# A minibinder interface on a PsbP C-terminal domain-containing protein

The target is a PsbP C-terminal domain-containing protein from Flavobacteriaceae, and the sequence used may represent one domain of it. Its binding site combines a strand surface, a helix and neighbouring loops, with hydrophobic side chains interspersed among polar ones.

Target sequence: MKNLILIIILIPLLTIAQENKEIIKYEKDSYSLEYPSNWVLNDSGENGTKIFLYPTNSESSDIFTENINLIVQNLTDPTITLEKYKGLVEKQISGMLTEPKISSSEIENKNGLKCHQLIAEGKSGDYKFKTIIYTYLINKQIYSLTFVTLYDNYEKNHIESLRIMDSFNLTKN

Starting minibinder: NKLKEEIIKKMKKFLDDKLARIPDDDEEEKAKYRALFEERKKQILSSKQPYIFLFIFFIEFAA

In silico complex, binder last:
Amino acid sequence: MKNLILIIILIPLLTIAQENKEIIKYEKDSYSLEYPSNWVLNDSGENGTKIFLYPTNSESSDIFTENINLIVQNLTDPTITLEKYKGLVEKQISGMLTEPKISSSEIENKNGLKCHQLIAEGKSGDYKFKTIIYTYLINKQIYSLTFVTLYDNYEKNHIESLRIMDSFNLTKN
Amino acid sequence: NKLKEEIIKKMKKFLDDKLARIPDDDEEEKAKYRALFEERKKQILSSKQPYIFLFIFFIEFAA
Repeated sequence: MKNLILIIILIPLLTIAQENKEIIKYEKDSYSLEYPSNWVLNDSGENGTKIFLYPTNSESSDIFTENINLIVQNLTDPTITLEKYKGLVEKQISGMLTEPKISSSEIENKNGLKCHQLIAEGKSGDYKFKTIIYTYLINKQIYSLTFVTLYDNYEKNHIESLRIMDSFNLTKN
Repeated sequence: NKLKEEIIKKMKKFLDDKLARIPDDDEEEKAKYRALFEERKKQILSSKQPYIFLFIFFIEFAA
């Protein structure tokens, strides 16, 4: 009768810790976002963005880093609806990019918040972009949460990026 | 830089189209959008990430 040889490999505990990214919750007075610990968040406001969030594996350049950003706009025209705002975004993207391809839909994020999802691709200079924009109209403010990447890099981070986008929530105070 | 100047040039076209839709004698409204343009131009010139301005920063002019 052969004895059972039990080989215990202790290495899996270390590899499990490396593969499980911690989720960080960023909270501000009015909103929150959740992102994996392999992303860096900048909330200094230096680009007119409330949040500039980028993955650590992204190659930075002087002019572009793949990112998720948040912009909050107080619209001066109180008659603008979320549907009209979507049309304005489409108009801007078509005016700023060449060979634009744009689609949009209404979605609900994981927290039950309704938004417009705009998906666009197009060219500027030597770059081809892919972008996804979630737009919320809350208390006469527009919250625009934008994922922008190079078209050829979209597959690298789009699943993780959309999870971050989907985590947007309002904070109670 | 050359990219920033191209973005500002395209934003200027949006501003000019907006101003053309404002009644000629409404100088207060025109001054509001000119001030917004200068604010956005300042943001673009100081930015390390100028491509973010392609997507949503000019919406007020597109209306």

The 63-residue binder has three helices, and initially the third supplies most of the interface. Each variant is made from the running best and compared with it. All structures and outcomes are computational predictions, not laboratory measurements.

## The third helix and its preceding loop

The first variant combines F to W at position 14, in the first helix, with F to D at position 55, in the third, and is predicted to impair binding. W14 keeps target Q92 but exchanges target M96 for K91. D55 gives up the phenylalanine's packing against target I93, F129, T131 and V148. A carboxylate probably suits this hydrophobic patch poorly, although the two replacements cannot be judged separately.

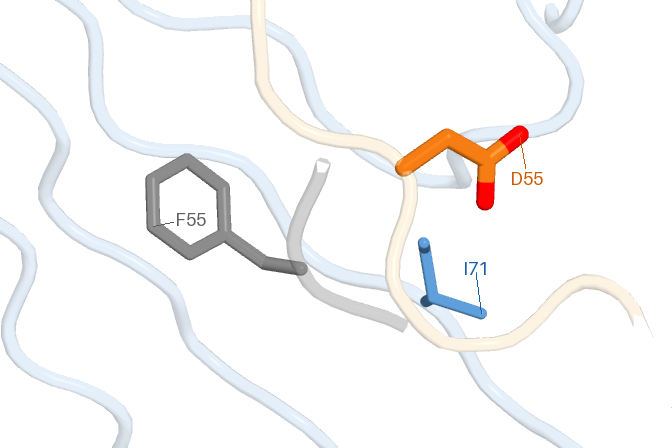
F to D at position 55 near target I71, with the old binder laid onto the new pose (old side chain gray, new orange, target residues blue). Throughout, dashed lines are the polar contacts of just the one model drawn; the text goes by what most predictions agree on, which may be fewer bonds.

S to T at position 47, in the loop before the third helix, is predicted to be neutral. Serine hydrogen-bonds to target N47, whereas threonine only grazes it, which suggests that this bond contributes little.

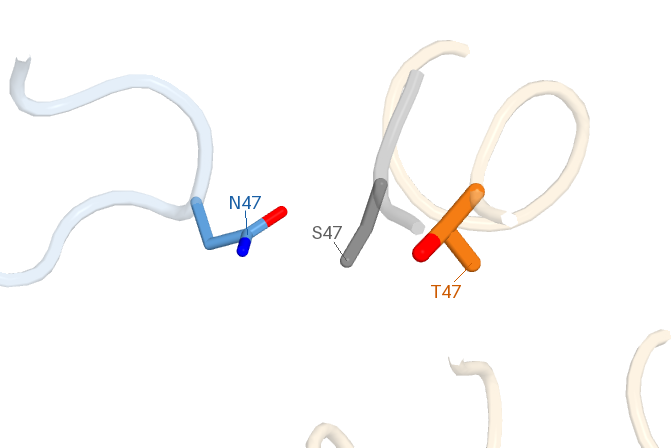
S to T at position 47, beside target N47.

Pairing I to N at position 56 with E to L at position 60 also leaves predicted binding about the same. N56 retains target I71 but loses target V89, and L60 gives up the glutamate's hydrogen bond to target Q73. Neither lost contact appears essential in this pose.

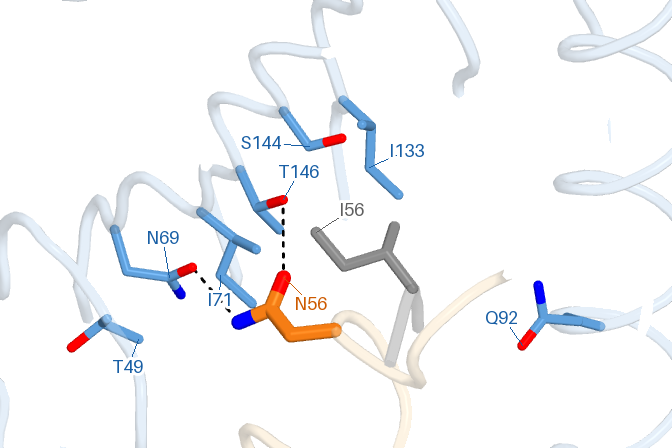
I to N at position 56, among target residues including N69, I71 and Q92.

I to L at position 59 has no appreciable predicted effect. Leucine still lies against target Y85, V89 and Q92, while contact with target L88 and a backbone hydrogen bond to target Q92 disappear. Its similar size and hydrophobicity may explain the tolerance.

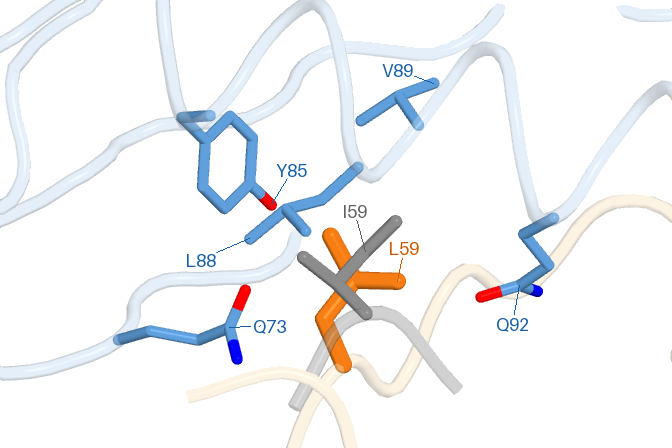
I to L at position 59, with target Y85, L88, V89 and Q92.

For I to T at position 52, near the start of the third helix, the predicted effect is strongly positive. Isoleucine rested against target N47, whereas threonine meets target F52 and hydrogen-bonds to the backbone of target T65. The pose shifts, bringing binder R21 against target L88 and letting binder Q43 bond to target N47. Threonine keeps a branched shape while adding a hydroxyl, which plausibly anchors the helix to the target loop. This variant becomes the running best.

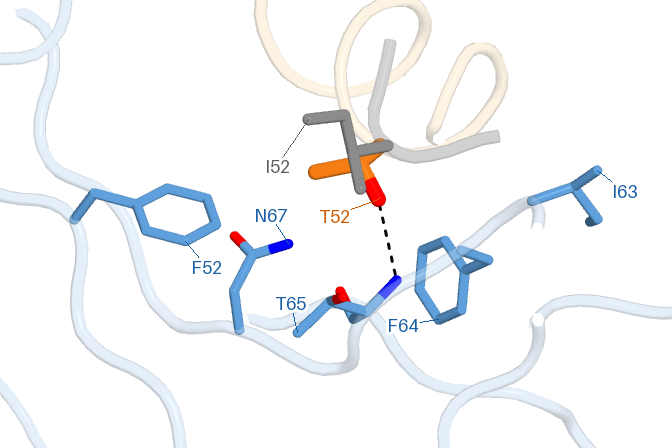
I to T at position 52 near target F52 and T65, with the old binder laid onto the new pose.

## The hydrophobic patch and its margins

With binder T52 carried forward, F to W at position 55 is predicted to be neutral. The larger ring keeps target M96, F129 and V148 and adds target F64, L97 and T131. Binder F58 meanwhile loses target I133, possibly offsetting the gain, and the replacement is not retained here.

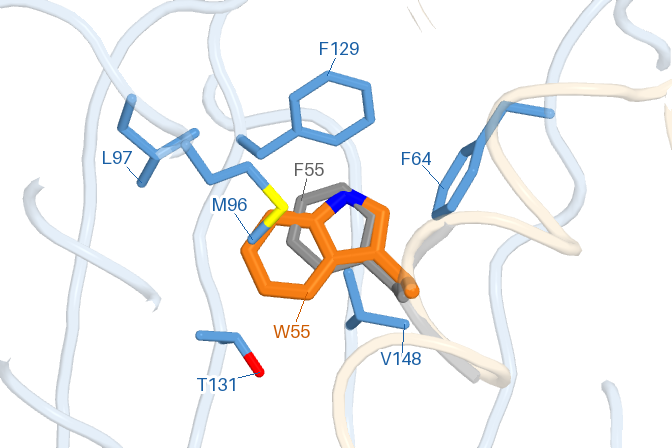
F to W at position 55, with target F64, M96, L97, F129, T131 and V148.

At the end of the third helix, A to F at position 62 is predicted to be deleterious. Alanine contacts target Y85, and phenylalanine additionally reaches target L88, V89 and Q92, while binder F58 again loses target I133. The contacts do not readily explain the decline.

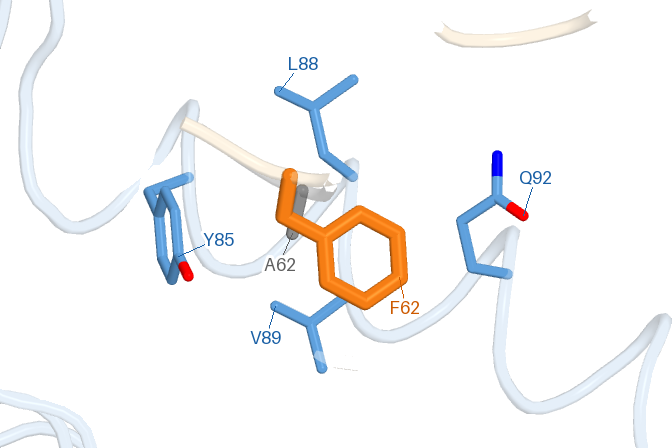
A to F at position 62, beside target Y85, L88, V89 and Q92.

L to W at position 3, in the first helix, together with R to L at position 40, in the second, is predicted to impair binding severely. W3 contacts target G125 in place of I63. L40 loses the arginine's light contact with target N47 and G48, and binder Q43 no longer bonds to target N47. Either added bulk or lost polarity could be responsible.

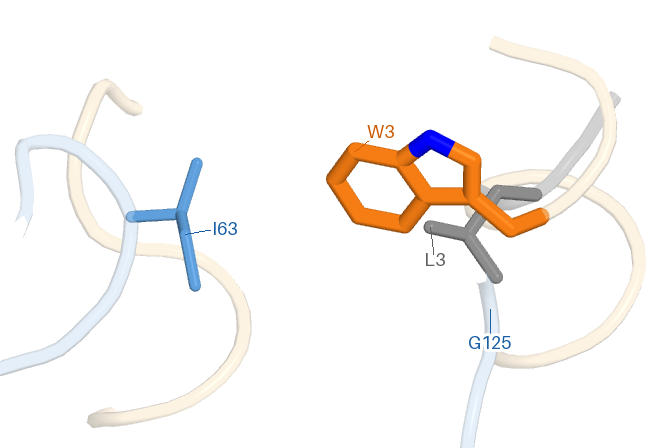
L to W at position 3 near target I63 and G125, with the old binder laid onto the new pose.

F to W at position 55, together with E to Q at position 60, is predicted to improve binding. W55 again spreads across the hydrophobic patch. Q60 preserves the backbone hydrogen bond to target Q73, adds packing against target I71 and bonds to the backbone of target N47. Elsewhere, binder E29 bonds to target T76, and binder R40 to the backbone of target N47. Since tryptophan alone is predicted to be neutral, glutamine seems to make the difference, perhaps because its amide can donate a hydrogen bond. Whether it needs the tryptophan is untested, and both enter the running best.

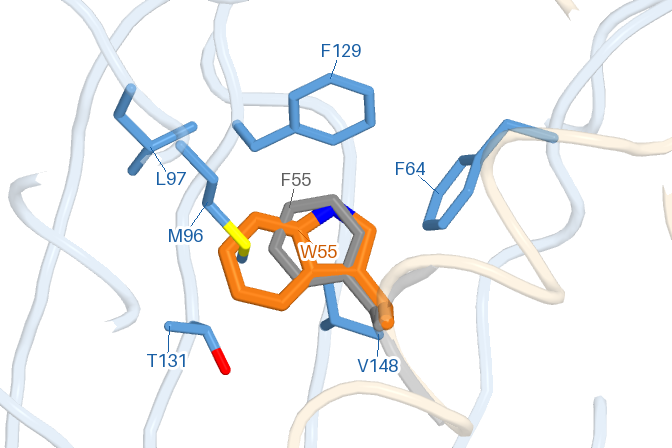
F to W at position 55 in the paired variant, with target F64, M96, L97, F129, T131 and V148.

The predicted effect of K to I at position 18 with A to G at position 62 is strongly negative. In the first helix, I18 cannot reproduce the lysine's hydrogen bond to target T76, and binder E29 also loses that partner. G62 only brushes target Y85, against which alanine packed. Glycine may also loosen the helix end, but the individual costs are unresolved.

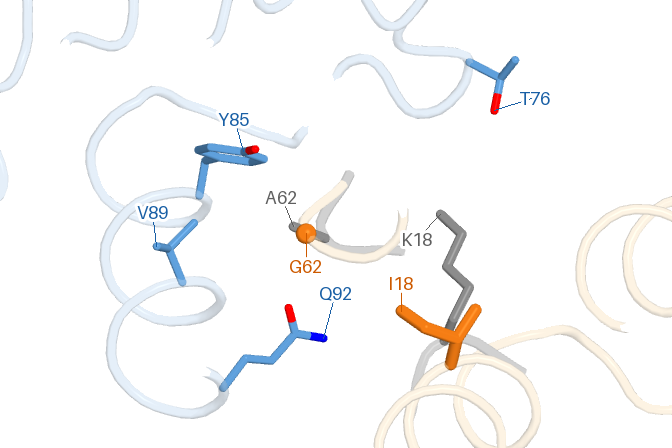
K to I at position 18 and A to G at position 62, with target T76, Y85, V89 and Q92.

Combining W to I at position 55 with I to L at position 59 is predicted to be deleterious. Of the tryptophan's partners, I55 keeps only target T131 and V148, while L59 trades target I71 and S144 for V89 and I133. The missing ring is the likelier cause, although leucine's earlier tolerance was seen in a different pose.

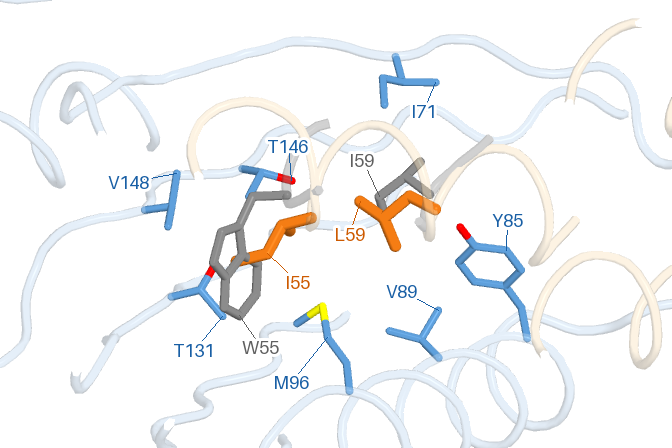
W to I at position 55 and I to L at position 59, with target residues including I71, V89, T131 and V148.

F to A at position 58, midway along the third helix, is predicted to impair binding. Its backbone hydrogen bond to target Q92 survives, but packing against target Q92, I93 and M96 is lost. A methyl group is presumably too small to cover this face of the target helix.

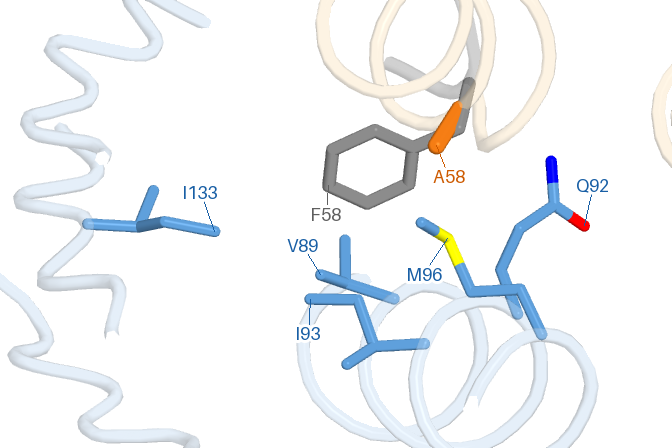
F to A at position 58, with target Q92, I93 and M96.

## The periphery of the interface

L to E at position 3 is predicted to be neutral. Packing against target I63 disappears, and the glutamate lies near the similarly charged target D126. A new hydrogen bond from binder K10 to target S124 may compensate, or the leucine contact may simply matter little.

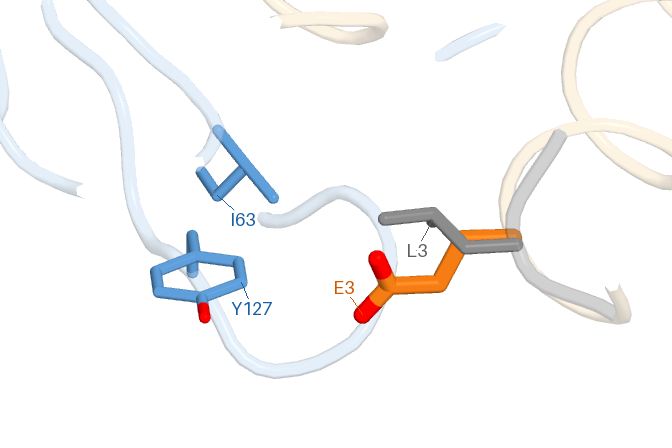
L to E at position 3, near target I63 and Y127.

For F to N at position 57 with F to K at position 61, the predicted effect is strongly negative. Both phenylalanines touch the target only lightly; afterwards N57 has no stable contact and K61 merely grazes target Q92. However, binder K18 and E29 lose target T76, and binder R21 loses target L88. These distant changes suggest that one or both rings help hold the binder's helices in place.

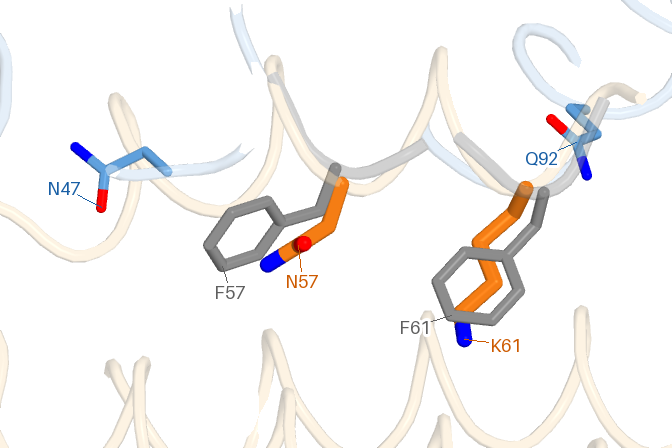
F to N at position 57 and F to K at position 61, with target N47 and Q92.

R to Y at position 40 leaves predicted binding essentially unchanged. Arginine lies against target N47 and bonds to its backbone, whereas tyrosine scarcely reaches it. That interaction therefore appears dispensable, though the running best keeps arginine.

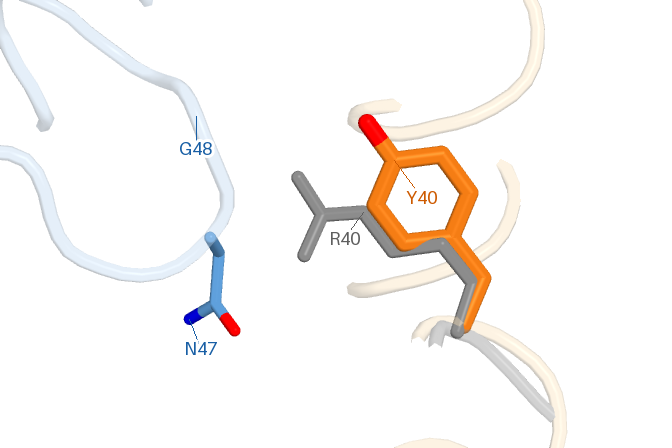
R to Y at position 40, beside target N47 and G48.

## The target loops and the binder's amino terminus

Y to L at position 51 with Q to Y at position 60 is predicted to impair binding. L51 preserves packing against target I63, F64, Y127 and F129 but loses the hydrogen bonds to target S124. Y60 bonds to the backbone of target G48 instead of N47. The missing hydroxyl at binder position 51 is a plausible cost, but it is not isolated.

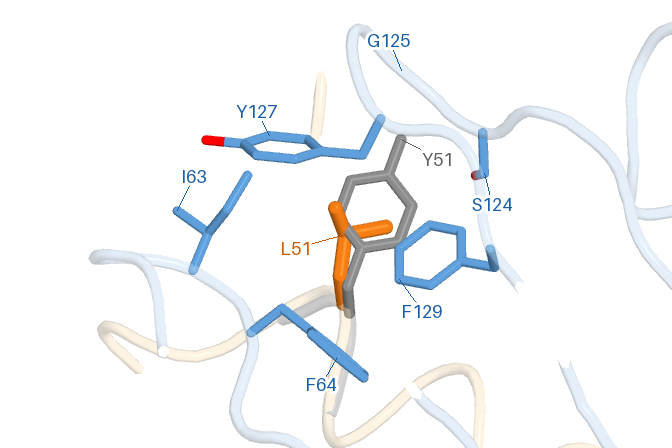
Y to L at position 51, with target I63, F64, S124, Y127 and F129.

T to I at position 52 with Q to H at position 60 has a negative predicted effect. I52 contacts target F52 and F64 but has no hydroxyl to bond with the backbone of target T65. H60 bonds to the backbone of target G48, giving up the bonds to target N47 and Q73. Either polar loss could contribute.

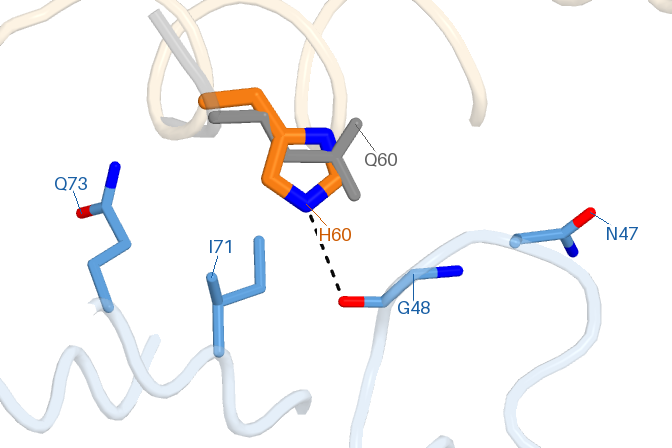
Q to H at position 60, with target N47, G48, I71 and Q73.

E to D at position 5, in the first helix, is predicted to be neutral. Neither side chain makes a lasting target contact, and the charge is conserved. Binder K18 and E29 lose their bonds to target T76, so losing those bonds alone probably does not explain the large declines seen earlier.

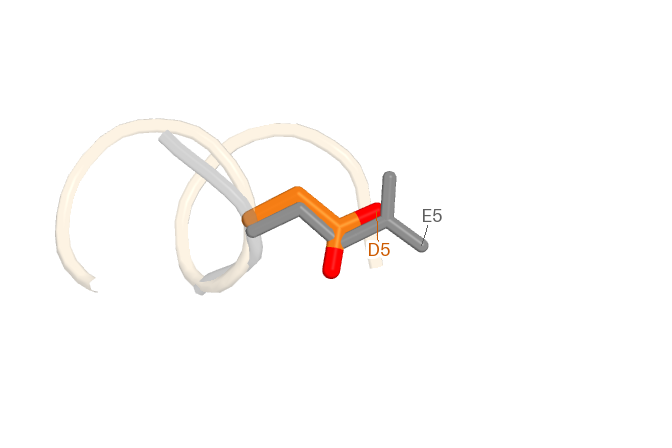
E to D at position 5, with no target residue close enough to be drawn.

## The complete interface

The best design overall carries I to T at position 52, F to W at position 55 and E to Q at position 60. Together they are predicted to improve binding greatly over the start, and the interface is modelled with confidence.

Final minibinder: NKLKEEIIKKMKKFLDDKLARIPDDDEEEKAKYRALFEERKKQILSSKQPYTFLWIFFIQFAA

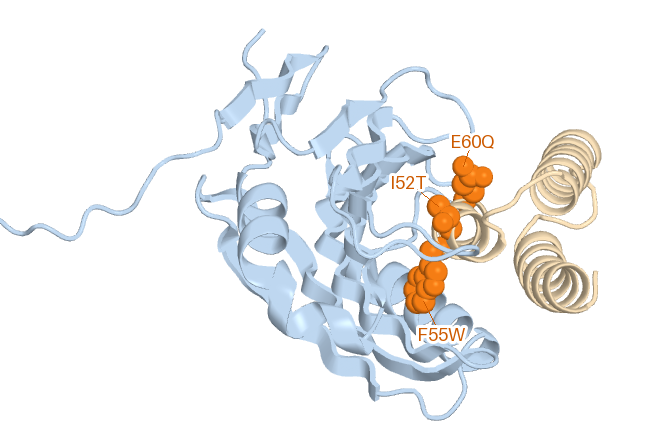
The final complex, with the target pale blue, the binder pale orange and side chains that differ from the start as orange spheres.

The predictions favor a third helix with an aromatic centre and polar anchors at either end. Binder position 55 suits phenylalanine or tryptophan against target M96, F129 and V148, and position 58 suits phenylalanine against the target helix. Threonine at binder position 52, bonding to the backbone of target T65, gives the clearest predicted gain. Glutamine at position 60 is favored alongside W55, and tyrosine at position 51 is supported less directly.

The predictions disfavor truncating binder F58 or enlarging A62 to phenylalanine. Paired variants also caution against aspartate or isoleucine at position 55, removing the rings at positions 57 and 61, and combining binder W3 with L40 or I18 with G62. Several peripheral hydrogen bonds appear expendable, and additional hydrophobic contact does not by itself improve predicted binding.